The target was an adhesin.

Target sequence: MSKRFTLAALAALPIAFASVGAQAQMARYCDGRIVANSFYSNVQSNGSRSSVPYFVQLQNQSGESIRYTVRFTAPHIIGAQNGSVVAHLASYQQVTVQLGQQNFNNPSGTGQLSQADMIRYTQVTCPR

Starting nanobody (VHH), numbered sequentially along the chain: EVQLVESGGGLVQAGGSLRLSCVASGILTDDNYLAWYRQPPGNERDWVATIWDEFTNYADSVKGRFTVSRDNAKNTLYLQMNSLEPEDTATYYCWDANRRIWGQGTLVTVSS

Modelled complex:
Amino acid sequence: MSKRFTLAALAALPIAFASVGAQAQMARYCDGRIVANSFYSNVQSNGSRSSVPYFVQLQNQSGESIRYTVRFTAPHIIGAQNGSVVAHLASYQQVTVQLGQQNFNNPSGTGQLSQADMIRYTQVTCPR
Amino acid sequence: EVQLVESGGGLVQAGGSLRLSCVASGILTDDNYLAWYRQPPGNERDWVATIWDEFTNYADSVKGRFTVSRDNAKNTLYLQMNSLEPEDTATYYCWDANRRIWGQGTLVTVSS
Repeated sequence: MSKRFTLAALAALPIAFASVGAQAQMARYCDGRIVANSFYSNVQSNGSRSSVPYFVQLQNQSGESIRYTVRFTAPHIIGAQNGSVVAHLASYQQVTVQLGQQNFNNPSGTGQLSQADMIRYTQVTCPR
Repeated sequence: EVQLVESGGGLVQAGGSLRLSCVASGILTDDNYLAWYRQPPGNERDWVATIWDEFTNYADSVKGRFTVSRDNAKNTLYLQMNSLEPEDTATYYCWDANRRIWGQGTLVTVSS
């Protein structure tokens, strides 16, 4: 009973705005050393077609530089992060990572991934 | 069958430029979703850039240095690579997502 209630409490942690960016954690990776502060998309349209790149904002919550990889496994994505590029994120810094993109034969990006979908399909691994 | 053939690779000094070409033996239109990938020695193939219709997109590591373009009259996809770094050393492949075909690749070596 009480153990399952504790998972919900993590979602209630301080709003988005700790001065070091620790508050609005949408996902945690690498034993909590990397957090995702946001997942978003940016619809580019020409009035009949659209291209929708997907992004995650990652932050290093530790006092050390961290090596990390990103894998995005959503279906129908071109240029998806595949885990092969090892990057560095300095202590307490953040970076915006492009997860991939999706194209649509509609002007608004109707059918694009939700934020929940982006979270579900994103994996961040910290190799030693 | 339609084939893609890359060219323009070679040895270049860091800070230099190269222009890669990918010629299709079939017709390319704005509906073709075309991409450049690269495979560094001993590593997996990584996405570099895409072009579809007027939309372009780039891997973070190449933004501002590389430009993808297409000339449909010549059935050719281009990659202009400026400010090359040793980490850009790889075999570069073009990809046509509609036809699901790869080119055979062209080697780019960037020396420091």

All structures were models, and computation rather than experiment decided whether a mutation strengthened, weakened or preserved binding.

The first variant carried D31N, in CDR1 of the nanobody, where Asp31 formed a salt bridge with target Arg49. For binding to the target, the mutation was predicted to be harmful. Asn31 still hydrogen bonded to Arg49, and binder Lys63 picked up a hydrogen bond to target Gln98. A neutral amide probably could not replace the attraction between a carboxylate and the arginine's positive charge. The starting design remained the parent.

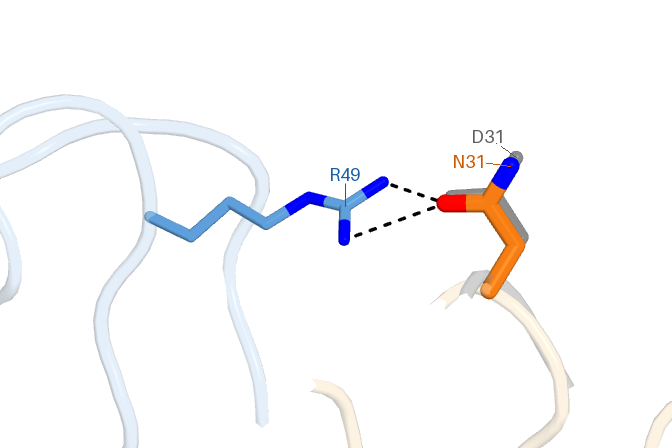
D31N beside target Arg49, with the old side chain in gray, the new one in orange and target residues in blue. Each close-up shows one of several predicted models, with close polar atoms joined by dashes; a bond that most other predictions lack is treated as absent in the text.

D53N made the same exchange in CDR2, where Asp53 both lay against target Arg49 and formed a salt bridge with it. As a result of the mutation, much of the predicted affinity was lost. The variant could not be placed reliably on the target, so its contacts were unknown. Asparagine is nearly the same size as aspartate, which points to the missing charge as the likely cause. Asp53 was retained.

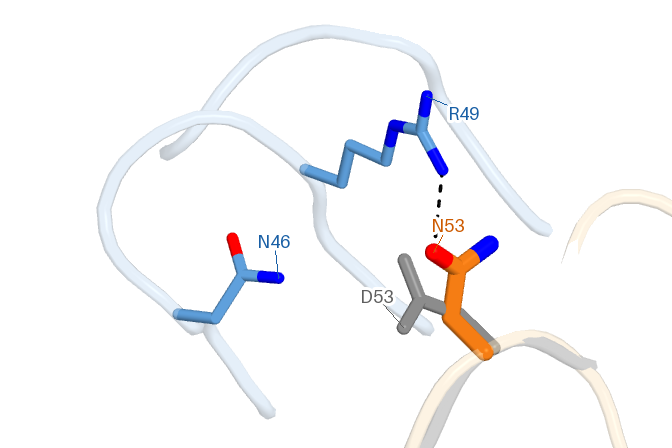
D53N with target Asn46 and Arg49.

F55L altered the CDR2 residue with the broadest footprint. Phe55 rested against Gln44, Ser45 and Asn46 in a target loop, and against Arg49, Ser50 and Ser51 in the strand that follows. Modelled engagement of the target by this variant waned sharply, and no dependable binding mode emerged. Leucine is hydrophobic too, but its shorter, branched side chain presumably could not cover the surface that the flat ring did. The mutation was dropped.

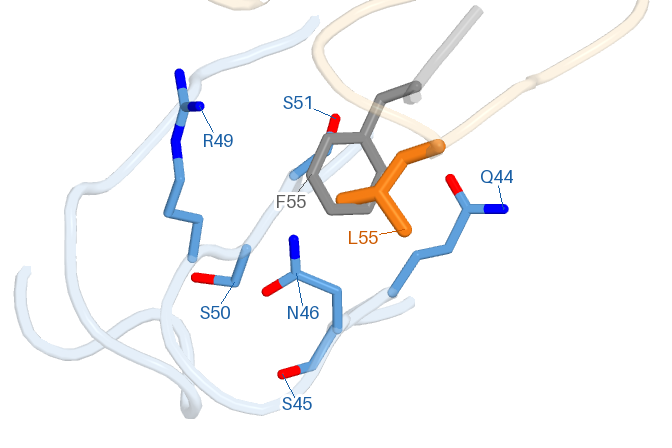
F55L with target Gln44 to Asn46 and Arg49 to Ser51.

Y33W enlarged a CDR1 aromatic. Tyr33 sat against target Ile78 and Asn103 and hydrogen bonded to target Gln101. The mutation was predicted to benefit binding. Trp33 kept the packing with Ile78 and Asn103 but made no hydrogen bond to Gln101, so that bond was evidently dispensable. With no new partner gained, the contacts did not explain the improvement. The Y33W variant became the parent.

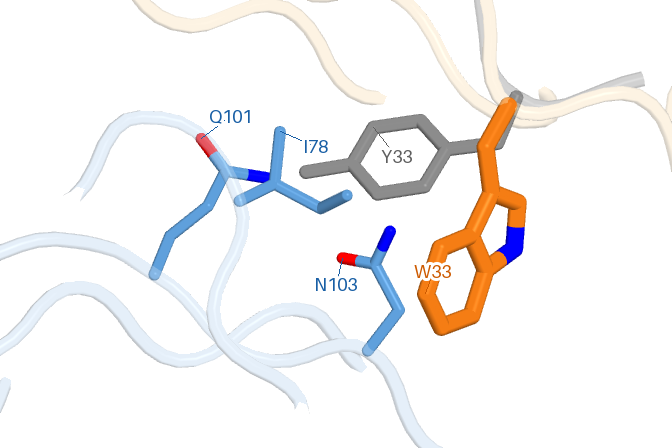
Y33W with target Ile78, Gln101 and Asn103.

F55D put a carboxylate in place of the binder ring that spanned target Gln44 to Asn46 and Arg49 to Ser51. Computed affinity fell steeply as a result, and the model gave no trustworthy arrangement of the complex. Although Arg49 was nearby, an extra negative charge apparently could not make up for the ring's packing surface. Aspartate is also costly to strip of water. The parent kept Phe55.

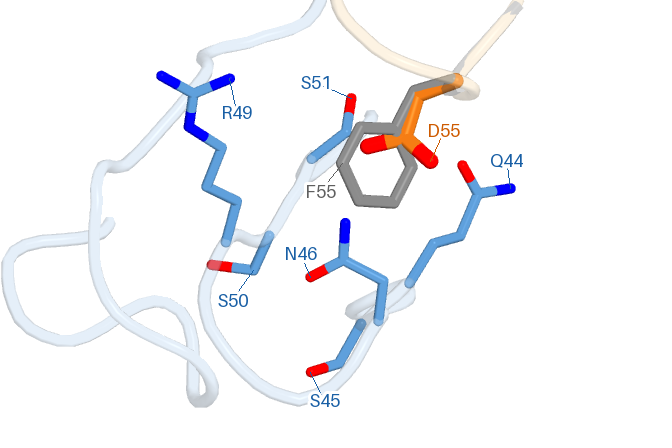
F55D, superimposed on the parent's pose, with target Gln44 to Asn46 and Arg49 to Ser51.

F55Y kept that ring, which lay across the same target loop and strand, and added a hydroxyl at its tip. Predicted engagement of the target was far weaker, again without a well-defined binding mode. The site may leave no room beyond the end of the ring, or it may bury the hydroxyl without a partner. Aromatic character alone was not enough, and the mutation was not kept.

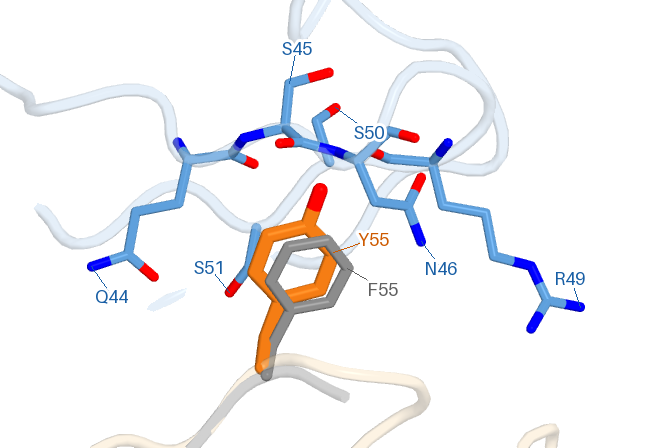
F55Y, overlaid on the parent's pose, with target Gln44 to Asn46 and Arg49 to Ser51.

T50S removed a methyl group from Thr50, a CDR2 residue in contact with target Ile78. For modelled binding, the mutation was detrimental. Ser50 only grazed target Gln101, and the nanobody shifted on the target. Binder Trp33 traded Asn103 for Gln101 as its packing partner, binder Trp47 moved from Gly79 to Gln98, and binder Asp46 lost its hydrogen bond to target Ser84. Nonpolar contact with Ile78 had probably helped to hold the nanobody in register. The parent was unchanged.

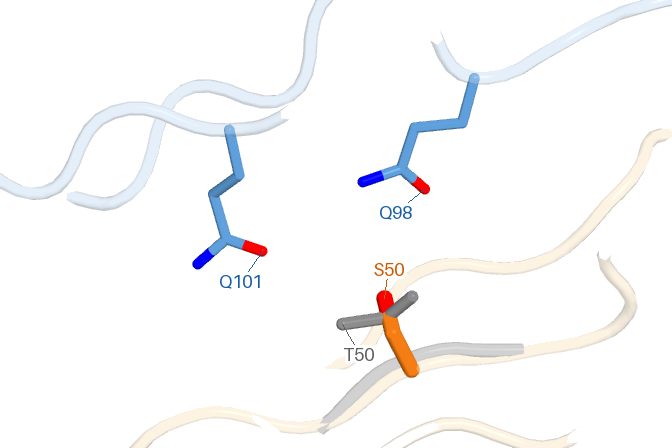
T50S with target Gln98 and Gln101, the parent binder being superimposed on the variant's pose.

D53E lengthened by one methylene the binder side chain that lay against target Arg49 and paired with its charge. The mutation caused a large loss of predicted affinity, and the variant's position on the target was left uncertain. Since the negative charge was still present, the result suggested that geometry mattered as well. The longer side chain may have carried the carboxylate past its best position or disturbed the CDR2 turn. Asp53 stayed.

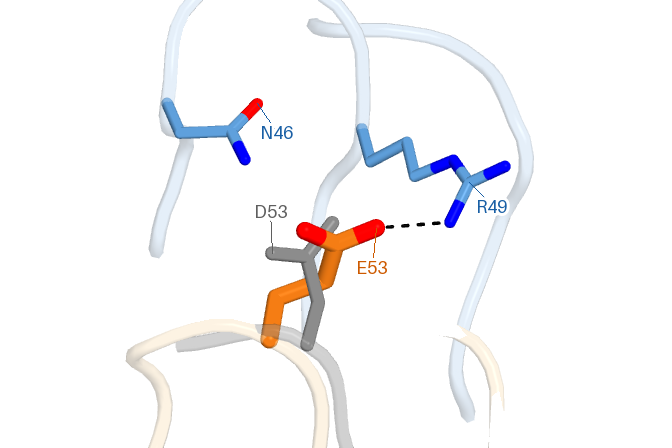
D53E with target Asn46 and Arg49.

D53N was then tested on the parent containing Trp33, where Asp53 still had its packing and salt bridge with target Arg49. Computed engagement of the target dropped heavily, as it had before, and no reliable complex was obtained. Taken with D53E, this implied that the position needed both the charge and the short reach of aspartate. The variant was discarded.

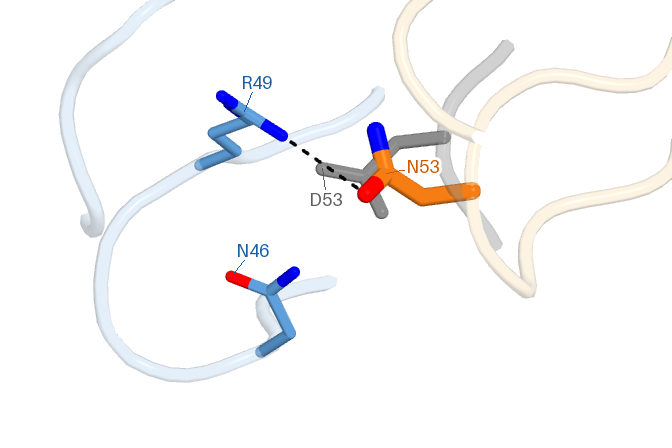
D53N in the Trp33 background, with target Asn46 and Arg49.

E54G removed the side chain of CDR2 Glu54, which leaned on Asn46 in the target loop. The mutation was predicted to harm binding. Gly54 made no persistent contact with the target. Losing the contact with Asn46 was the simplest explanation, although glycine may also have loosened the backbone between binder Asp53 and Phe55, both sensitive positions. The parent kept Glu54.

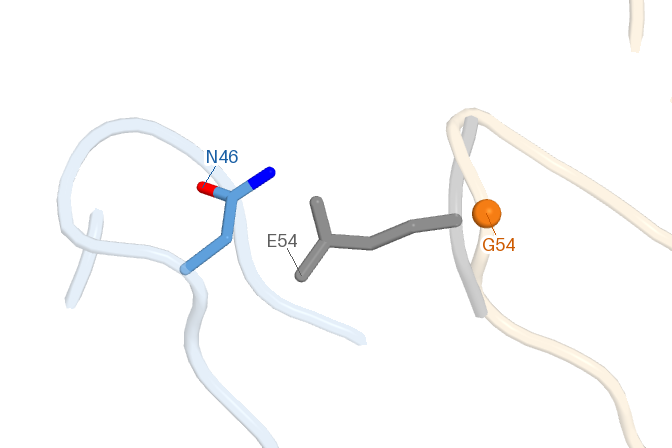
E54G with target Asn46.

W52Y put a smaller aromatic into CDR2, where Trp52 of the parent lay against target Arg49, Asn103 and Phe104. As a result, predicted affinity was greatly reduced. Tyr52 held on to Asn103 but no longer packed with Arg49 or Phe104. The fused rings of tryptophan were probably needed to bridge these two target strands, and an indole is also a good partner for an arginine side chain. The mutation was not carried forward.

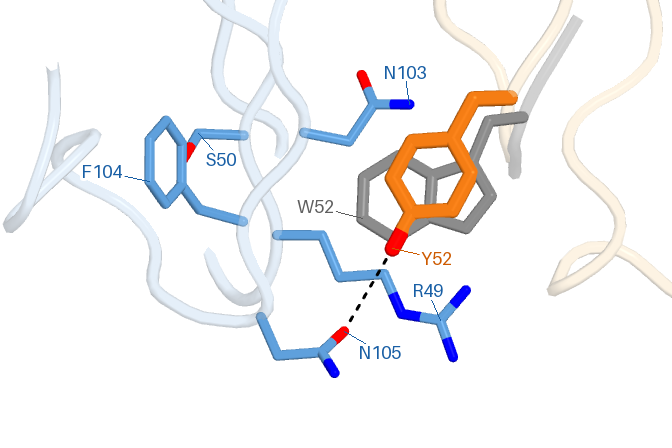
W52Y with target Arg49, Ser50, Asn103, Phe104 and Asn105.

F55W placed a larger ring system where binder Phe55 covered target Gln44 to Asn46 and Arg49 to Ser51. Modelled engagement of the target diminished severely, and the variant had no clearly defined placement. Leucine, aspartate, tyrosine and tryptophan had now all fared badly here, suggesting a site closely matched to the size and shape of a plain phenyl ring. Phe55 was retained.

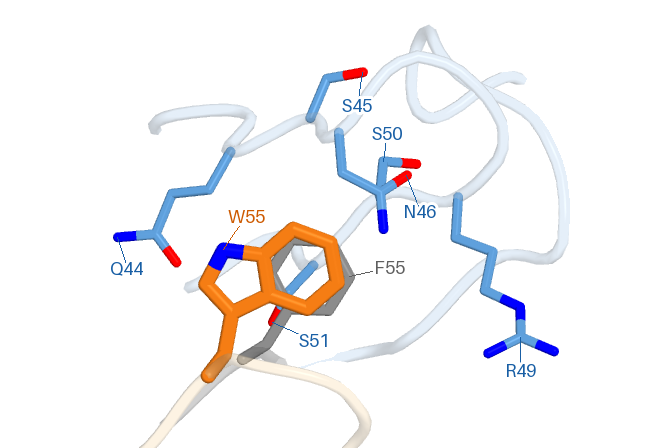
F55W with target Gln44 to Asn46 and Arg49 to Ser51.

E54D shortened the acidic binder residue that rested on target Asn46. For predicted binding, the mutation was inconsequential. Asp54 hydrogen bonded to Asn46 instead of packing against it. Set beside E54G, this suggested that the position benefited from a side chain able to reach Asn46, while the kind of contact mattered less. With nothing gained, the parent stayed as it was.

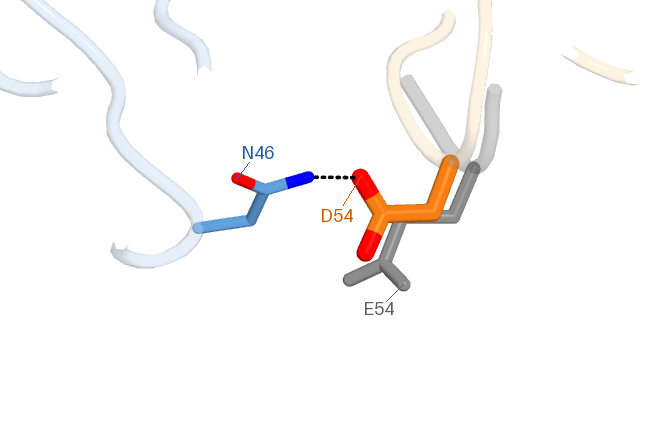
E54D with target Asn46, the parent binder being overlaid on the variant's pose.

T50M introduced a longer, flexible, nonpolar side chain where binder Thr50 touched target Ile78. As a result of the mutation, predicted affinity was gained. Met50 kept the contact with Ile78 and also extended to pack against target Gln101. It probably filled space that threonine had left open, which agreed with the decline seen for the smaller serine. This variant, Y33W/T50M relative to the starting design, became the parent.

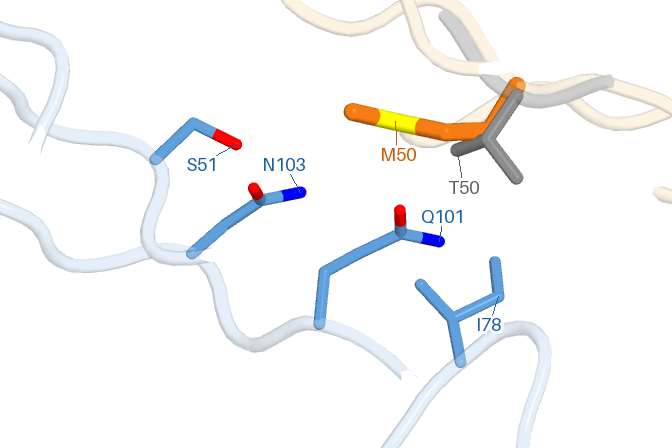
T50M with target Ser51, Ile78, Gln101 and Asn103.

D30E lengthened CDR1 Asp30, which made only glancing contact with target Arg49. Modelled engagement of the target persisted essentially unchanged. Glu30 likewise just brushed Arg49, so the extra reach produced no salt bridge. The position seemed to lie at the edge of the interface, where it could tolerate the same exchange that had been so costly at binder position 53. The mutation was not adopted.

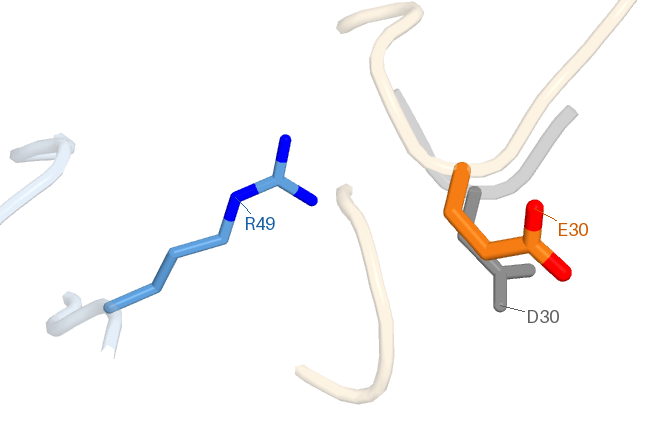
D30E with target Arg49.

W33T replaced the large CDR1 indole, which sat against target Ile78 and Asn103, with a small, branched side chain. For binding to the target, the mutation was computed to be beneficial. Thr33 kept the contact with Ile78 and gave up Asn103, so the contacts alone did not account for the gain. One possibility was that a small residue left more room for binder Met50, which also touched Ile78, but threonine was never tested here without Met50. The variant became the parent, carrying Y33T/T50M relative to the starting design.

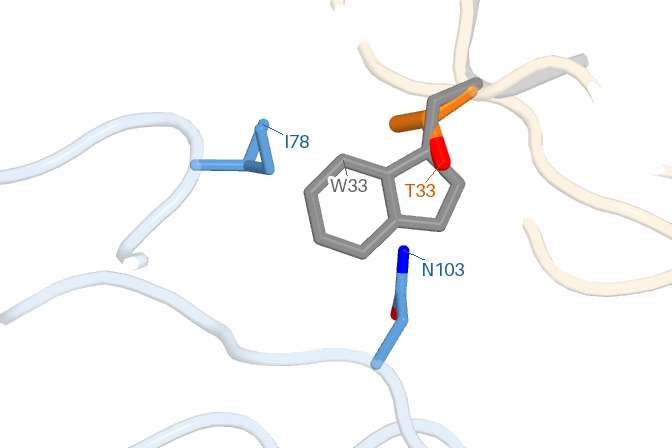
W33T with target Ile78 and Asn103.

Y58E changed a CDR2 residue that hydrogen bonded to target Gln98 through its backbone. Predicted affinity was neither appreciably gained nor lost. Glu58 preserved the backbone bond, and binder Asp60 added a hydrogen bond to the backbone of Gln98 without evident benefit. A contact made by the main chain can survive a drastic side-chain change, which probably explained the tolerance. The parent kept Tyr58.

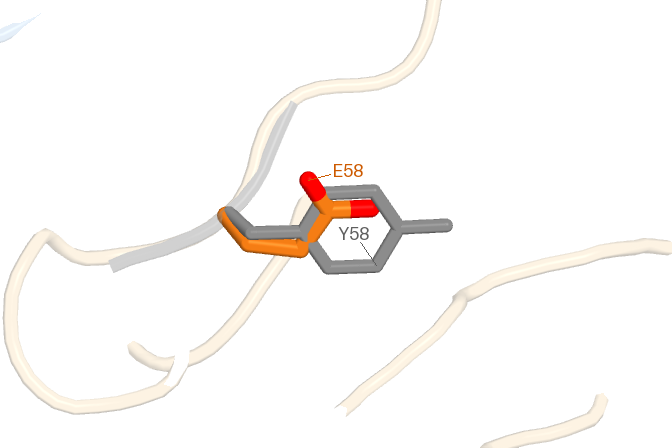
Y58E, with no target residue close enough to be drawn.

F55M substituted a flexible, unbranched side chain for the binder ring spanning target Gln44 to Asn46 and Arg49 to Ser51. Computed engagement of the target waned. Met55 packed only with Arg49 and Ser50, and binder Glu54 lost its contact with target Asn46, while binder Asp53 gained a hydrogen bond to that residue. Methionine apparently could adapt to part of the site but could not reproduce the ring's coverage. The decline was milder than for the other replacements of Phe55, although those were made on earlier parents. The mutation was dropped.

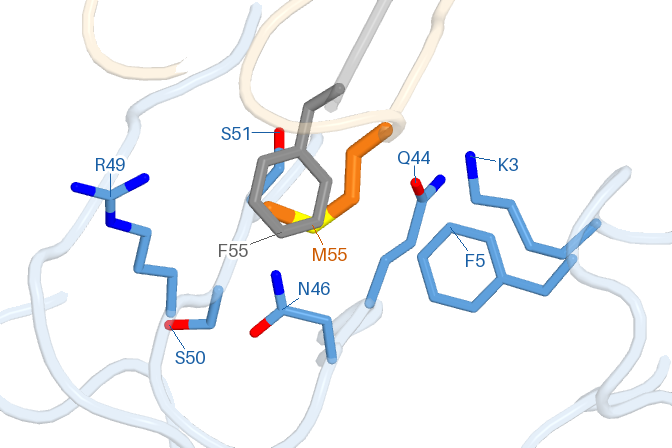
F55M with target Lys3, Phe5, Gln44, Asn46 and Arg49 to Ser51.

The best design overall was Y33T/T50M. It was predicted to bind far better than the starting nanobody, and its interface was modelled with confidence.

Final sequence: EVQLVESGGGLVQAGGSLRLSCVASGILTDDNTLAWYRQPPGNERDWVAMIWDEFTNYADSVKGRFTVSRDNAKNTLYLQMNSLEPEDTATYYCWDANRRIWGQGTLVTVSS

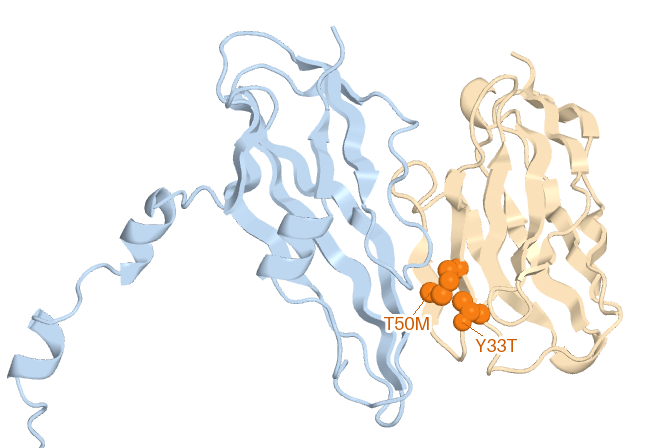
The final complex, with the target in pale blue, the binder in pale orange and the side chains that differ from the starting design as orange spheres.

Taken together, the predictions favored a binder built around target Arg49 and the loop and strand next to it. They called for aspartates at binder positions 31 and 53 to pair with the arginine, tryptophan at 52 to bridge Arg49, Asn103 and Phe104, and phenylalanine at 55 to cover Gln44 to Asn46 and Arg49 to Ser51. At position 54, either glutamate or aspartate served to reach target Asn46.

The predicted gains came beside target Ile78 and Gln101, where the preferred combination was a long, nonpolar methionine at binder position 50 and a small threonine at 33. Binder positions 30 and 58 each accepted glutamate with little effect. In the final model, binder Asn57 also hydrogen bonded to target Gln98 and Gln101, and framework residues Glu44 to Trp47 met target Gly79, Asn82, Ser84 and Gln101, but none of these binder residues was mutated.

The predictions argued against neutralizing Asp31 or Asp53, lengthening Asp53, shrinking Trp52, trimming position 50 to serine or position 54 to glycine, and replacing Phe55, even with another aromatic.